Engineer: The target is DNA ligase from Candidatus Liberibacter solanacearum: MPMYEYESTMREIDISSTELKRLLLLEAQFLPTRNKLMVFLKKAKLVEKLSSLEAYVELDYLTKICLHHQKWYYRLSDPQIEDWIYDQLENRAKNILDIHPQCDNPKHPMNLVGC

The starting nanobody is: QVQLQESGGGLVQPGGSLRLSCAASGFTFRDYAMSWVRQAPGEGREWVSSIIRVFGTIYYADSVKGRFTIARDNVKNTLYLLMDSLKSDDTAVYYCARHKFSLRPHEYDYWGQGTQVTVSS

Modelled complex:
């Protein structure tokens, strides 16, 4: 099972909590707000109706969003969204992986070809 | 009916290695984030490491980074902790714990009974 033996590379840089927070605030400028995430979850197409390309795009951005919020929680103890919102985003990513397994790229998500 | 059973603990000299296992049953293992938590004599419980159910992301306490490796096998329903370069400060009972929510590493709904790791010269 390739994905579960993969170690996260996000821990390779040893930086202070203050510097990490500064970088996360910069990163957040490029990600949806809480309210935009809620609108997305309400209006999202059923995962089984996604095309392969739609699934790839959604999974790529859901991954970035989920990893962003994991860092707030695990490294800074300062979650920026409620647990139930995060859980819905993560569940959707899991469902995409289950239904469209060709989208799984454990090494380089930005290099994925042919979802 | 949820059961978590740790094994693999023992007595080891400083610098040694151990592999802990946690056999899970009674639930869909792959759907849950899992953690290792340890408790030294006379101290509170200390979070060691978590593995998230999606994306394969892994988090470690600063005290164990570079020495411990968490892994999971969703086919065998088993969580692992590979411990290298063990120190006397690692002496503790190690618990396998299932997360109540995906993000909260300190909110667990089920625990194993623990396995003793003793590091002494």
């Amino acid at each position: 099972m390739p994905m579960y033996e993969y170690e996260s590379t996000m821990r390779e840089i040893d930086i202070s909590s203050t510097e990490l927070k500064r970088l996360l605030l910069l990163e957040a400028q490029f990600l949806p707000t809480r309210n935009k995430l809620m609108v997305f979850l309400k209006k999202a197409k059923l995962v089984e109706k996604l095309s392969s390309l739609e699934a790839y795009v959604e999974l790529d951005y859901l991954t970035k969003i989920c990893l962003h919020h994991q860092k707030w929680y695990y490294r800074l103890s300062d979650p920026q969204i409620e647990d139930w919102i995060y859980d819905q985003l993560e569940n959707r990513a899991k469902n995409i992986l289950d239904i469209h397994p060709q989208c799984d790229n454990p090494k380089h998500p930005m290099n994925l070809v042919g979802c | 009916q949820v059961q978590l059973q740790e094994s693999g603990g023992g007595l080891v000299q400083p610098g040694g290695s151990l592999r802990l296992s946690c056999a899970a049953s009674g639930f869909t293992f792959r759907d849950y984030a899992m953690s290792w938590v340890r408790q030294a004599p006379g101290e509170g419980r200390e979070w060691v490491s978590s593995i998230i159910r999606v994306f394969g992301t892994i988090y470690y306490a600063d005290s164990v980074k570079g020495r411990f490796t968490i892994a999971r096998d969703n086919v065998k329903n088993t969580l692992y902790l590979l411990m290298d370069s063990l120190k006397s400060d690692d002496t503790a009972v190690y618990y396998c714990a299932r997360h109540k929510f995906s993000l909260r590493p300190h909110e667990y709904d089920y625990w194993g009974q623990g396995t003793q790791v003793t590091v002494s010269s």

How does it sit?

Analyst: All structures and binding effects here are computed rather than measured. Numbering runs sequentially along each chain. The binder's CDR2 lies across target helices, with F55 against target T63, C66, L67 and A93, and I52 and Y59 against target Q70 and Y74. CDR3 covers target Y73, Y74 and Y86. Binder D31, R53 and R104 form salt bridges with target K94, E90 and D83, respectively.

Engineer: With that as the template, should the V54F, R104Y candidate bind worse?

Analyst: No, predicted binding is about the same. The larger F54 additionally reaches target A93 and L97, while Y104 meets target P79 but loses the salt bridge to target D83. Added packing may offset lost charge pairing. The template stays.

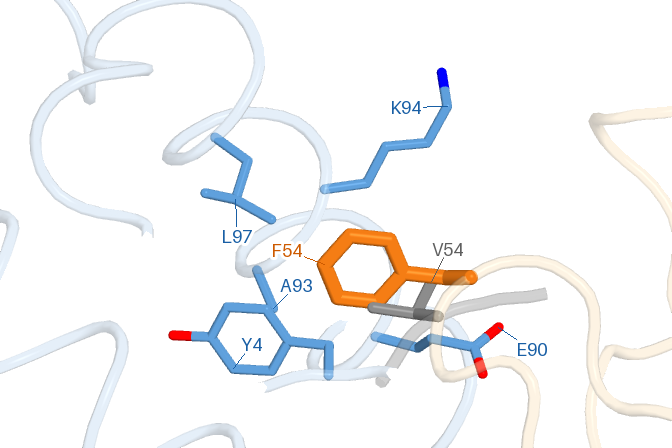
V54F beside target E90, A93, K94 and L97, with the old side chain gray, the new orange and target residues blue. Only one of the repeated predictions is pictured each time, with dashes for its possible hydrogen bonds; the description keeps to bonds found in a majority of the models.

Engineer: Do V54G, F55G and L103I improve binding?

Analyst: No, predicted binding is far worse, with no reliable pose. The glycines remove side chains that covered target L67, A93 and K94, and may loosen CDR2.

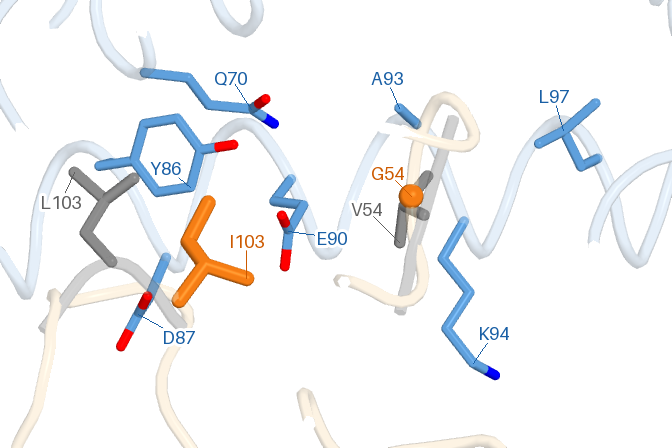
L103I and V54G overlaid on the template's pose, near target Y86 and K94.

Engineer: Could I58T and L103I weaken the interaction?

Analyst: Unlikely; they are predicted to strengthen it. I103 keeps leucine's contacts and adds packing against target Y74. Position 58 remains peripheral, while binder Y59 and T69 gain contacts with target E12 and R11, respectively. Either mutation could be responsible, and both enter the template.

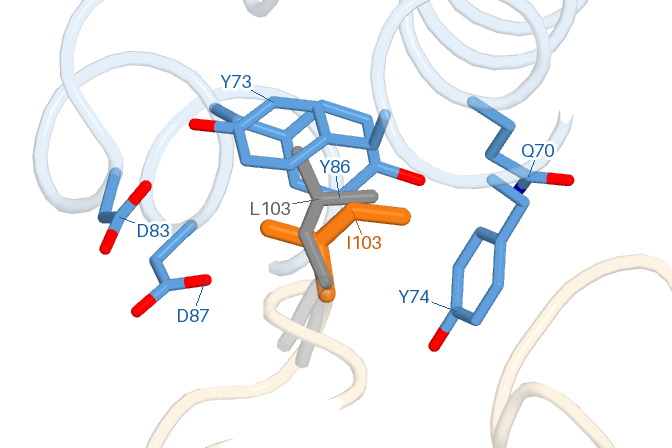
L103I among target Q70, Y73, Y74 and Y86.

Engineer: Should G56D, H99S and I103L make binding worse?

Analyst: No, binding is expected to improve, and this becomes the template. Positions 56 and 99 lose faint contacts, and the backbone hydrogen bond from 103 moves from target Y74 to Y73. In the shifted pose, binder D31 packs against target K94 and binder F101 against target D87, which may explain the gain.

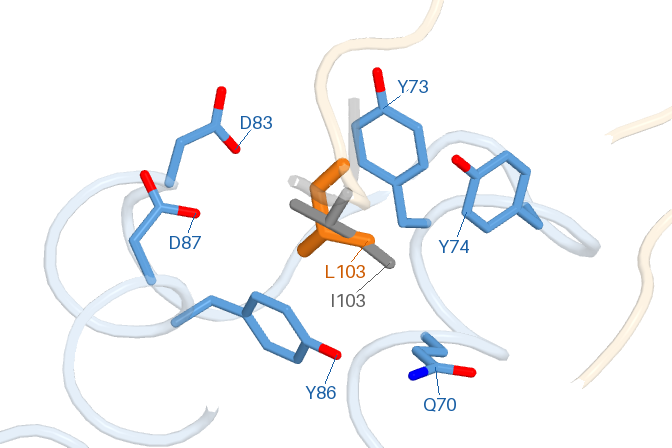
I103L among target Y73, Y74 and Y86.

Engineer: Do D31S, I52G and F55I help?

Analyst: No, modelled binding is far worse, and its geometry uncertain. Serine cannot keep the salt bridge to target K94, and the smaller CDR2 residues probably leave target L67 and Y74 less covered.

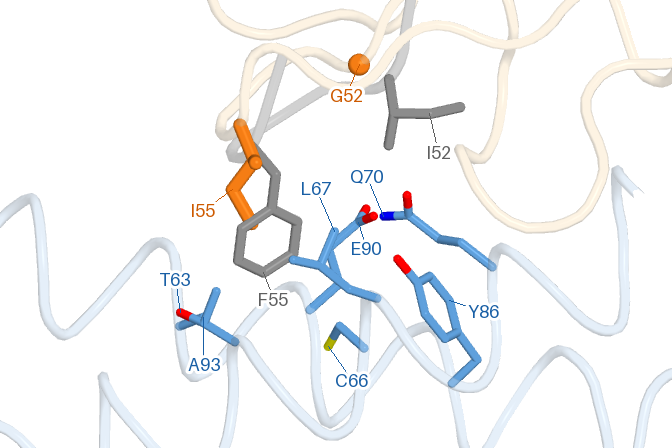
F55I and I52G overlaid on the template's pose, near target L67 and Q70.

Engineer: Could S50R, I52Q and F55V weaken binding?

Analyst: Yes, a large loss is predicted, without a dependable pose. Arginine may crowd target Y74, glutamine brings polarity where isoleucine packed, and valine lacks phenylalanine's reach.

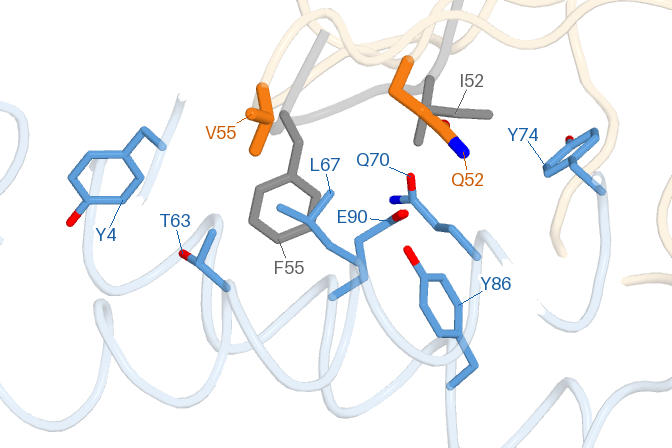
F55V and I52Q overlaid on the template's pose, near target L67 and Y74.

Engineer: Should the S50D, T58I, S102N, P105N candidate bind worse?

Analyst: Yes, far worse by prediction, with no clear placement. It may disturb the hydrogen bond from S102 to target E90, and it removes a loop-stiffening proline that rested on target Y73.

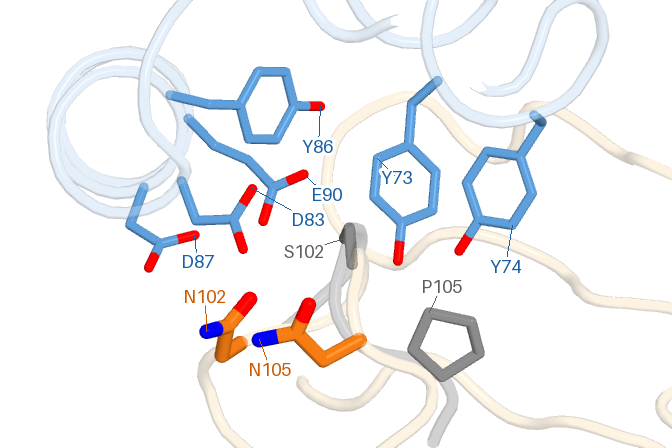
S102N and P105N overlaid on the template's pose, near target Y73 and E90.

Engineer: Do R53S, F55S, S102M and R104K improve binding?

Analyst: No, computed binding falls sharply and the pose is unresolved. Binder R53 and S102 both supplied polar partners for target E90, so losing them alongside the F55 ring is plausibly costly.

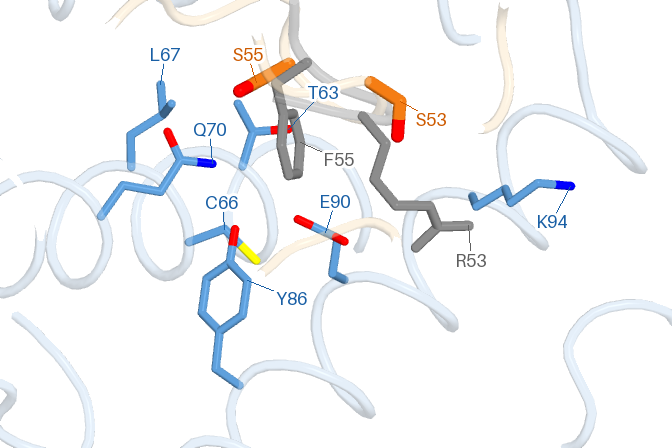
F55S and R53S overlaid on the template's pose, near target L67 and E90.

Engineer: Could D56G, F101R and L103I weaken the interaction?

Analyst: Yes, they are predicted to weaken it. R101 replaces packing on target D87 with salt bridges to target D83 and D87. However, the pose shifts, binder R104 loses its bridge to target D87, and binder positions 52 and 103 stop packing against target Q70. Those losses may outweigh the gain.

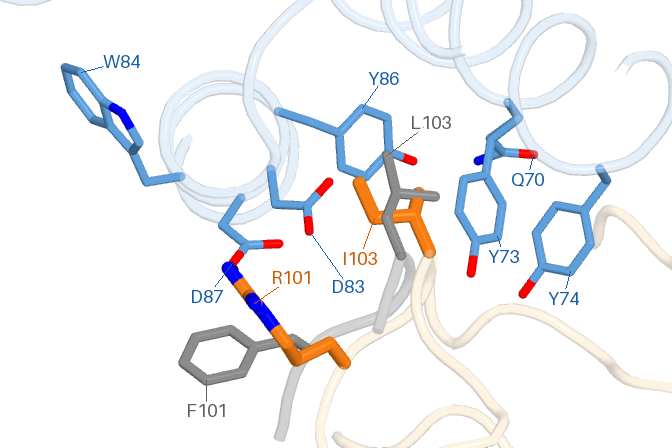
L103I and F101R near target Y73, D83 and D87.

Engineer: Should R53H, V54K, F55Y and S102V make binding worse?

Analyst: Yes, it is expected to be far worse, with no trustworthy pose. Target E90 probably loses its salt bridge and hydrogen bond, while the new lysine could repel target K94.

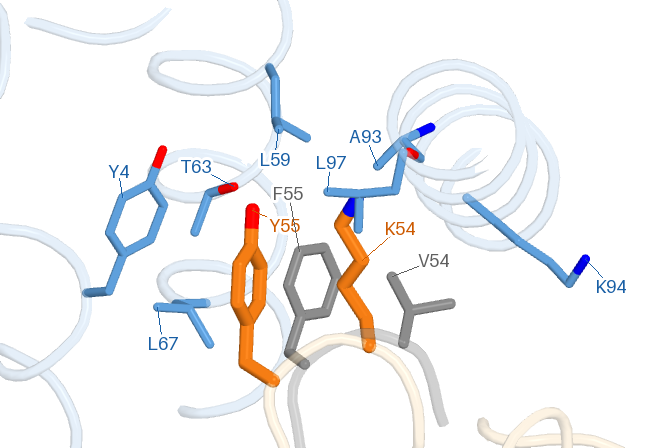
F55Y and V54K overlaid on the template's pose, near target L67 and K94.

Engineer: Do D31S, T57I, T58K and L103I help?

Analyst: No, predicted binding is much poorer, and placement is uncertain. Losing the charge that paired with target K94 and the hydroxyl suited to target Q70 may contribute.

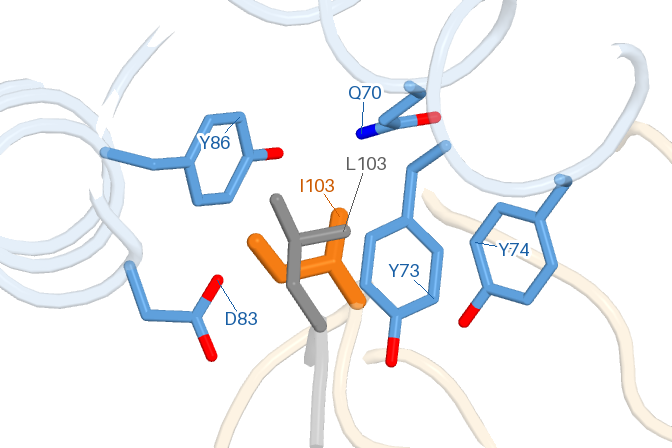
L103I near target Q70, Y73 and Y86.

Engineer: Could D31E, I52D and F55M weaken binding?

Analyst: Yes, severely in the prediction, which settles on no pose. Glutamate preserves the charge at 31, but aspartate puts a charge where isoleucine lay against target Q70 and Y74, and burying it is probably expensive.

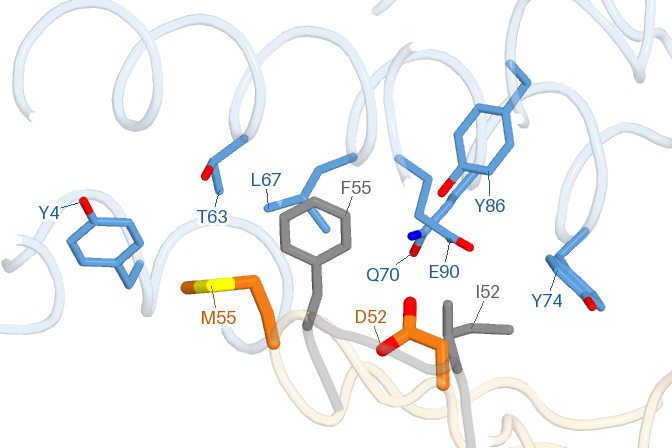
F55M and I52D overlaid on the template's pose, near target L67, Q70 and Y74.

Engineer: Should the S50V, Y59R, L103F candidate bind worse?

Analyst: Yes, far worse as modelled, with no reliable arrangement. It gives up the tyrosine that hydrogen-bonded to target Q70, and phenylalanine may be too bulky for leucine's place among the target tyrosines.

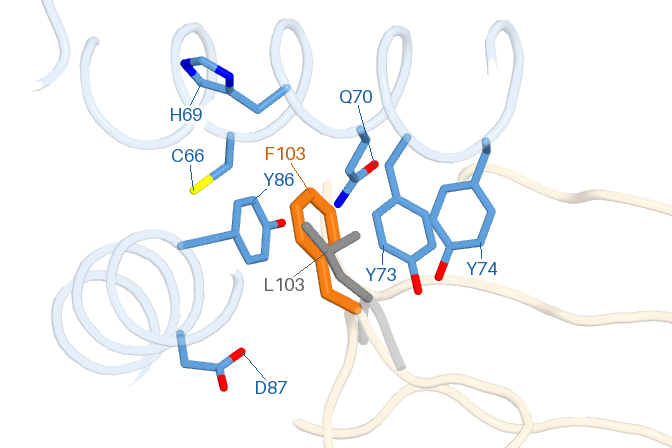
L103F among target Y73, Y74 and Y86.

Engineer: Do D31Y, F55W, Y59D and R104E improve binding?

Analyst: No, a steep decline is predicted, and the pose is unclear. Glutamate at 104 would face target D83 and D87, likely turning attraction into repulsion. Contacts with target K94, L67 and Q70 are also at risk.

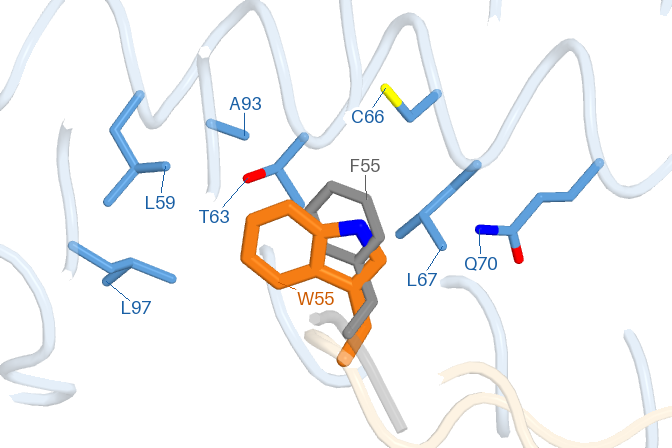
F55W overlaid on the template's pose, near target T63, L67 and A93.

Engineer: Could V54M and T57K weaken the interaction?

Analyst: Yes, computed binding is far weaker, without a settled pose. Threonine touched target L67 and hydrogen-bonded to target Q70, a fit that long, charged lysine may not reproduce. Methionine beside target E90 and K94 could also contribute.

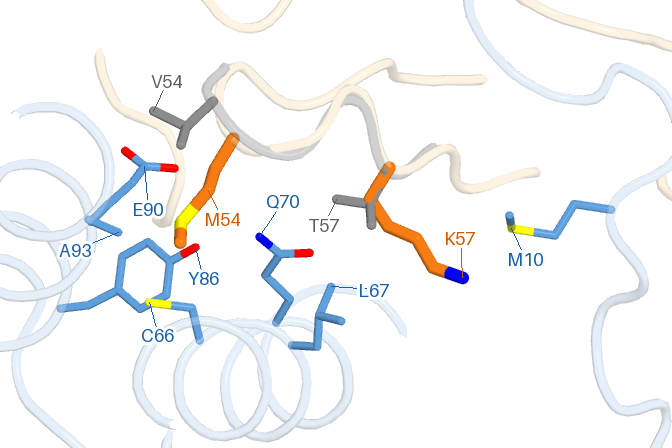
V54M and T57K near target L67, Q70 and E90.

Engineer: Should I52S, V54I, T57V and L103I make binding worse?

Analyst: Yes, far worse by prediction. I54 keeps valine's contacts, but S52 only grazes target Q70 and Y74, and V57, lacking a hydroxyl, loses the hydrogen bond to target Q70. The pose shifts, and binder D31 separates from target K94.

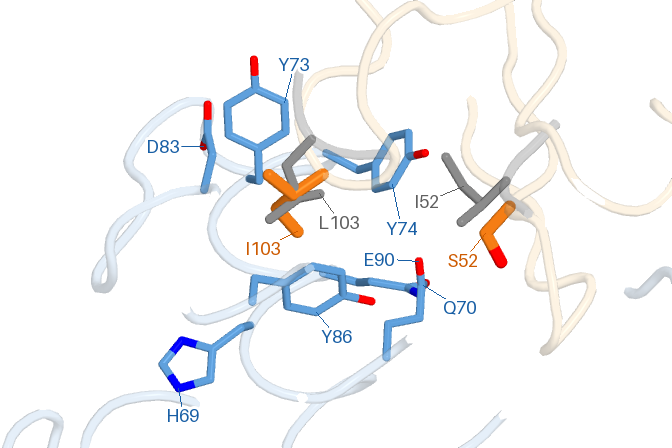
L103I and I52S near target Q70, Y73 and Y74.

Engineer: Do A33T, D56G, F101R and L103I improve binding?

Analyst: Yes, a large improvement is predicted, and all are kept. R101 trades packing on target D87 for a salt bridge, I103 rests on target Y73, D83 and Y86, and G56 brushes target E5 and S8. The same mutations without A33T fared worse than the template, so threonine makes the difference in this background. Unlike alanine, it lightly touches target Y74, and binder S50 now packs there too. It may help seat the loops, though the contacts do not explain so large a gain.

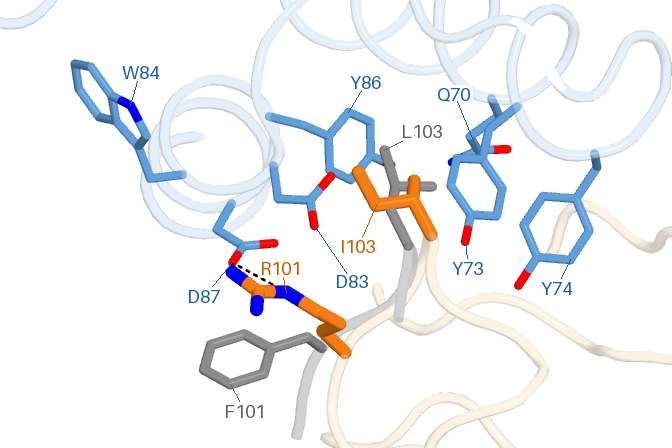
L103I and F101R near target Y73, D83, Y86 and D87.

Engineer: Which candidate ranks highest?

Analyst: That one, with predicted binding far better than the start. Overall it carries A33T, I58T, H99S, F101R and L103I: QVQLQESGGGLVQPGGSLRLSCAASGFTFRDYTMSWVRQAPGEGREWVSSIIRVFGTTYYADSVKGRFTIARDNVKNTLYLLMDSLKSDDTAVYYCARSKRSIRPHEYDYWGQGTQVTVSS

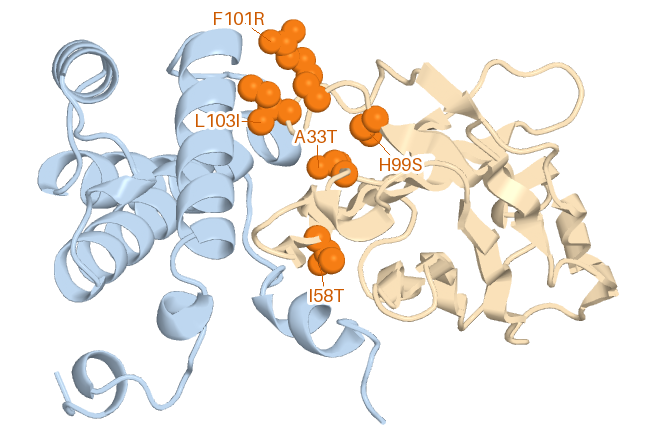
The final complex, target pale blue and binder pale orange, with side chains that differ from the start as orange spheres.

Engineer: What does this target want from a binder?

Analyst: The predictions favor a hydrophobic center, with binder F55 against target L67 and its neighbors, binder I52 and Y59 against target Y74, and binder P105 against target Y73. Leucine or isoleucine suits position 103, depending on the background. Binder T57 and Y59 supply hydrogen bonds to target Q70, as binder S102 does to target E90.

Around that center, they favor an acid at 31 for target K94, and arginines at 53, 101 and 104 for target E90, D87 and D83, though R101 appears in an improved candidate only alongside T33. They argue against shrinking or charging the CDR2 packing residues, removing those hydrogen-bonding side chains, or placing an acid at 104. Because these mutations came in groups, the warnings are firmer for the combinations than for any single position.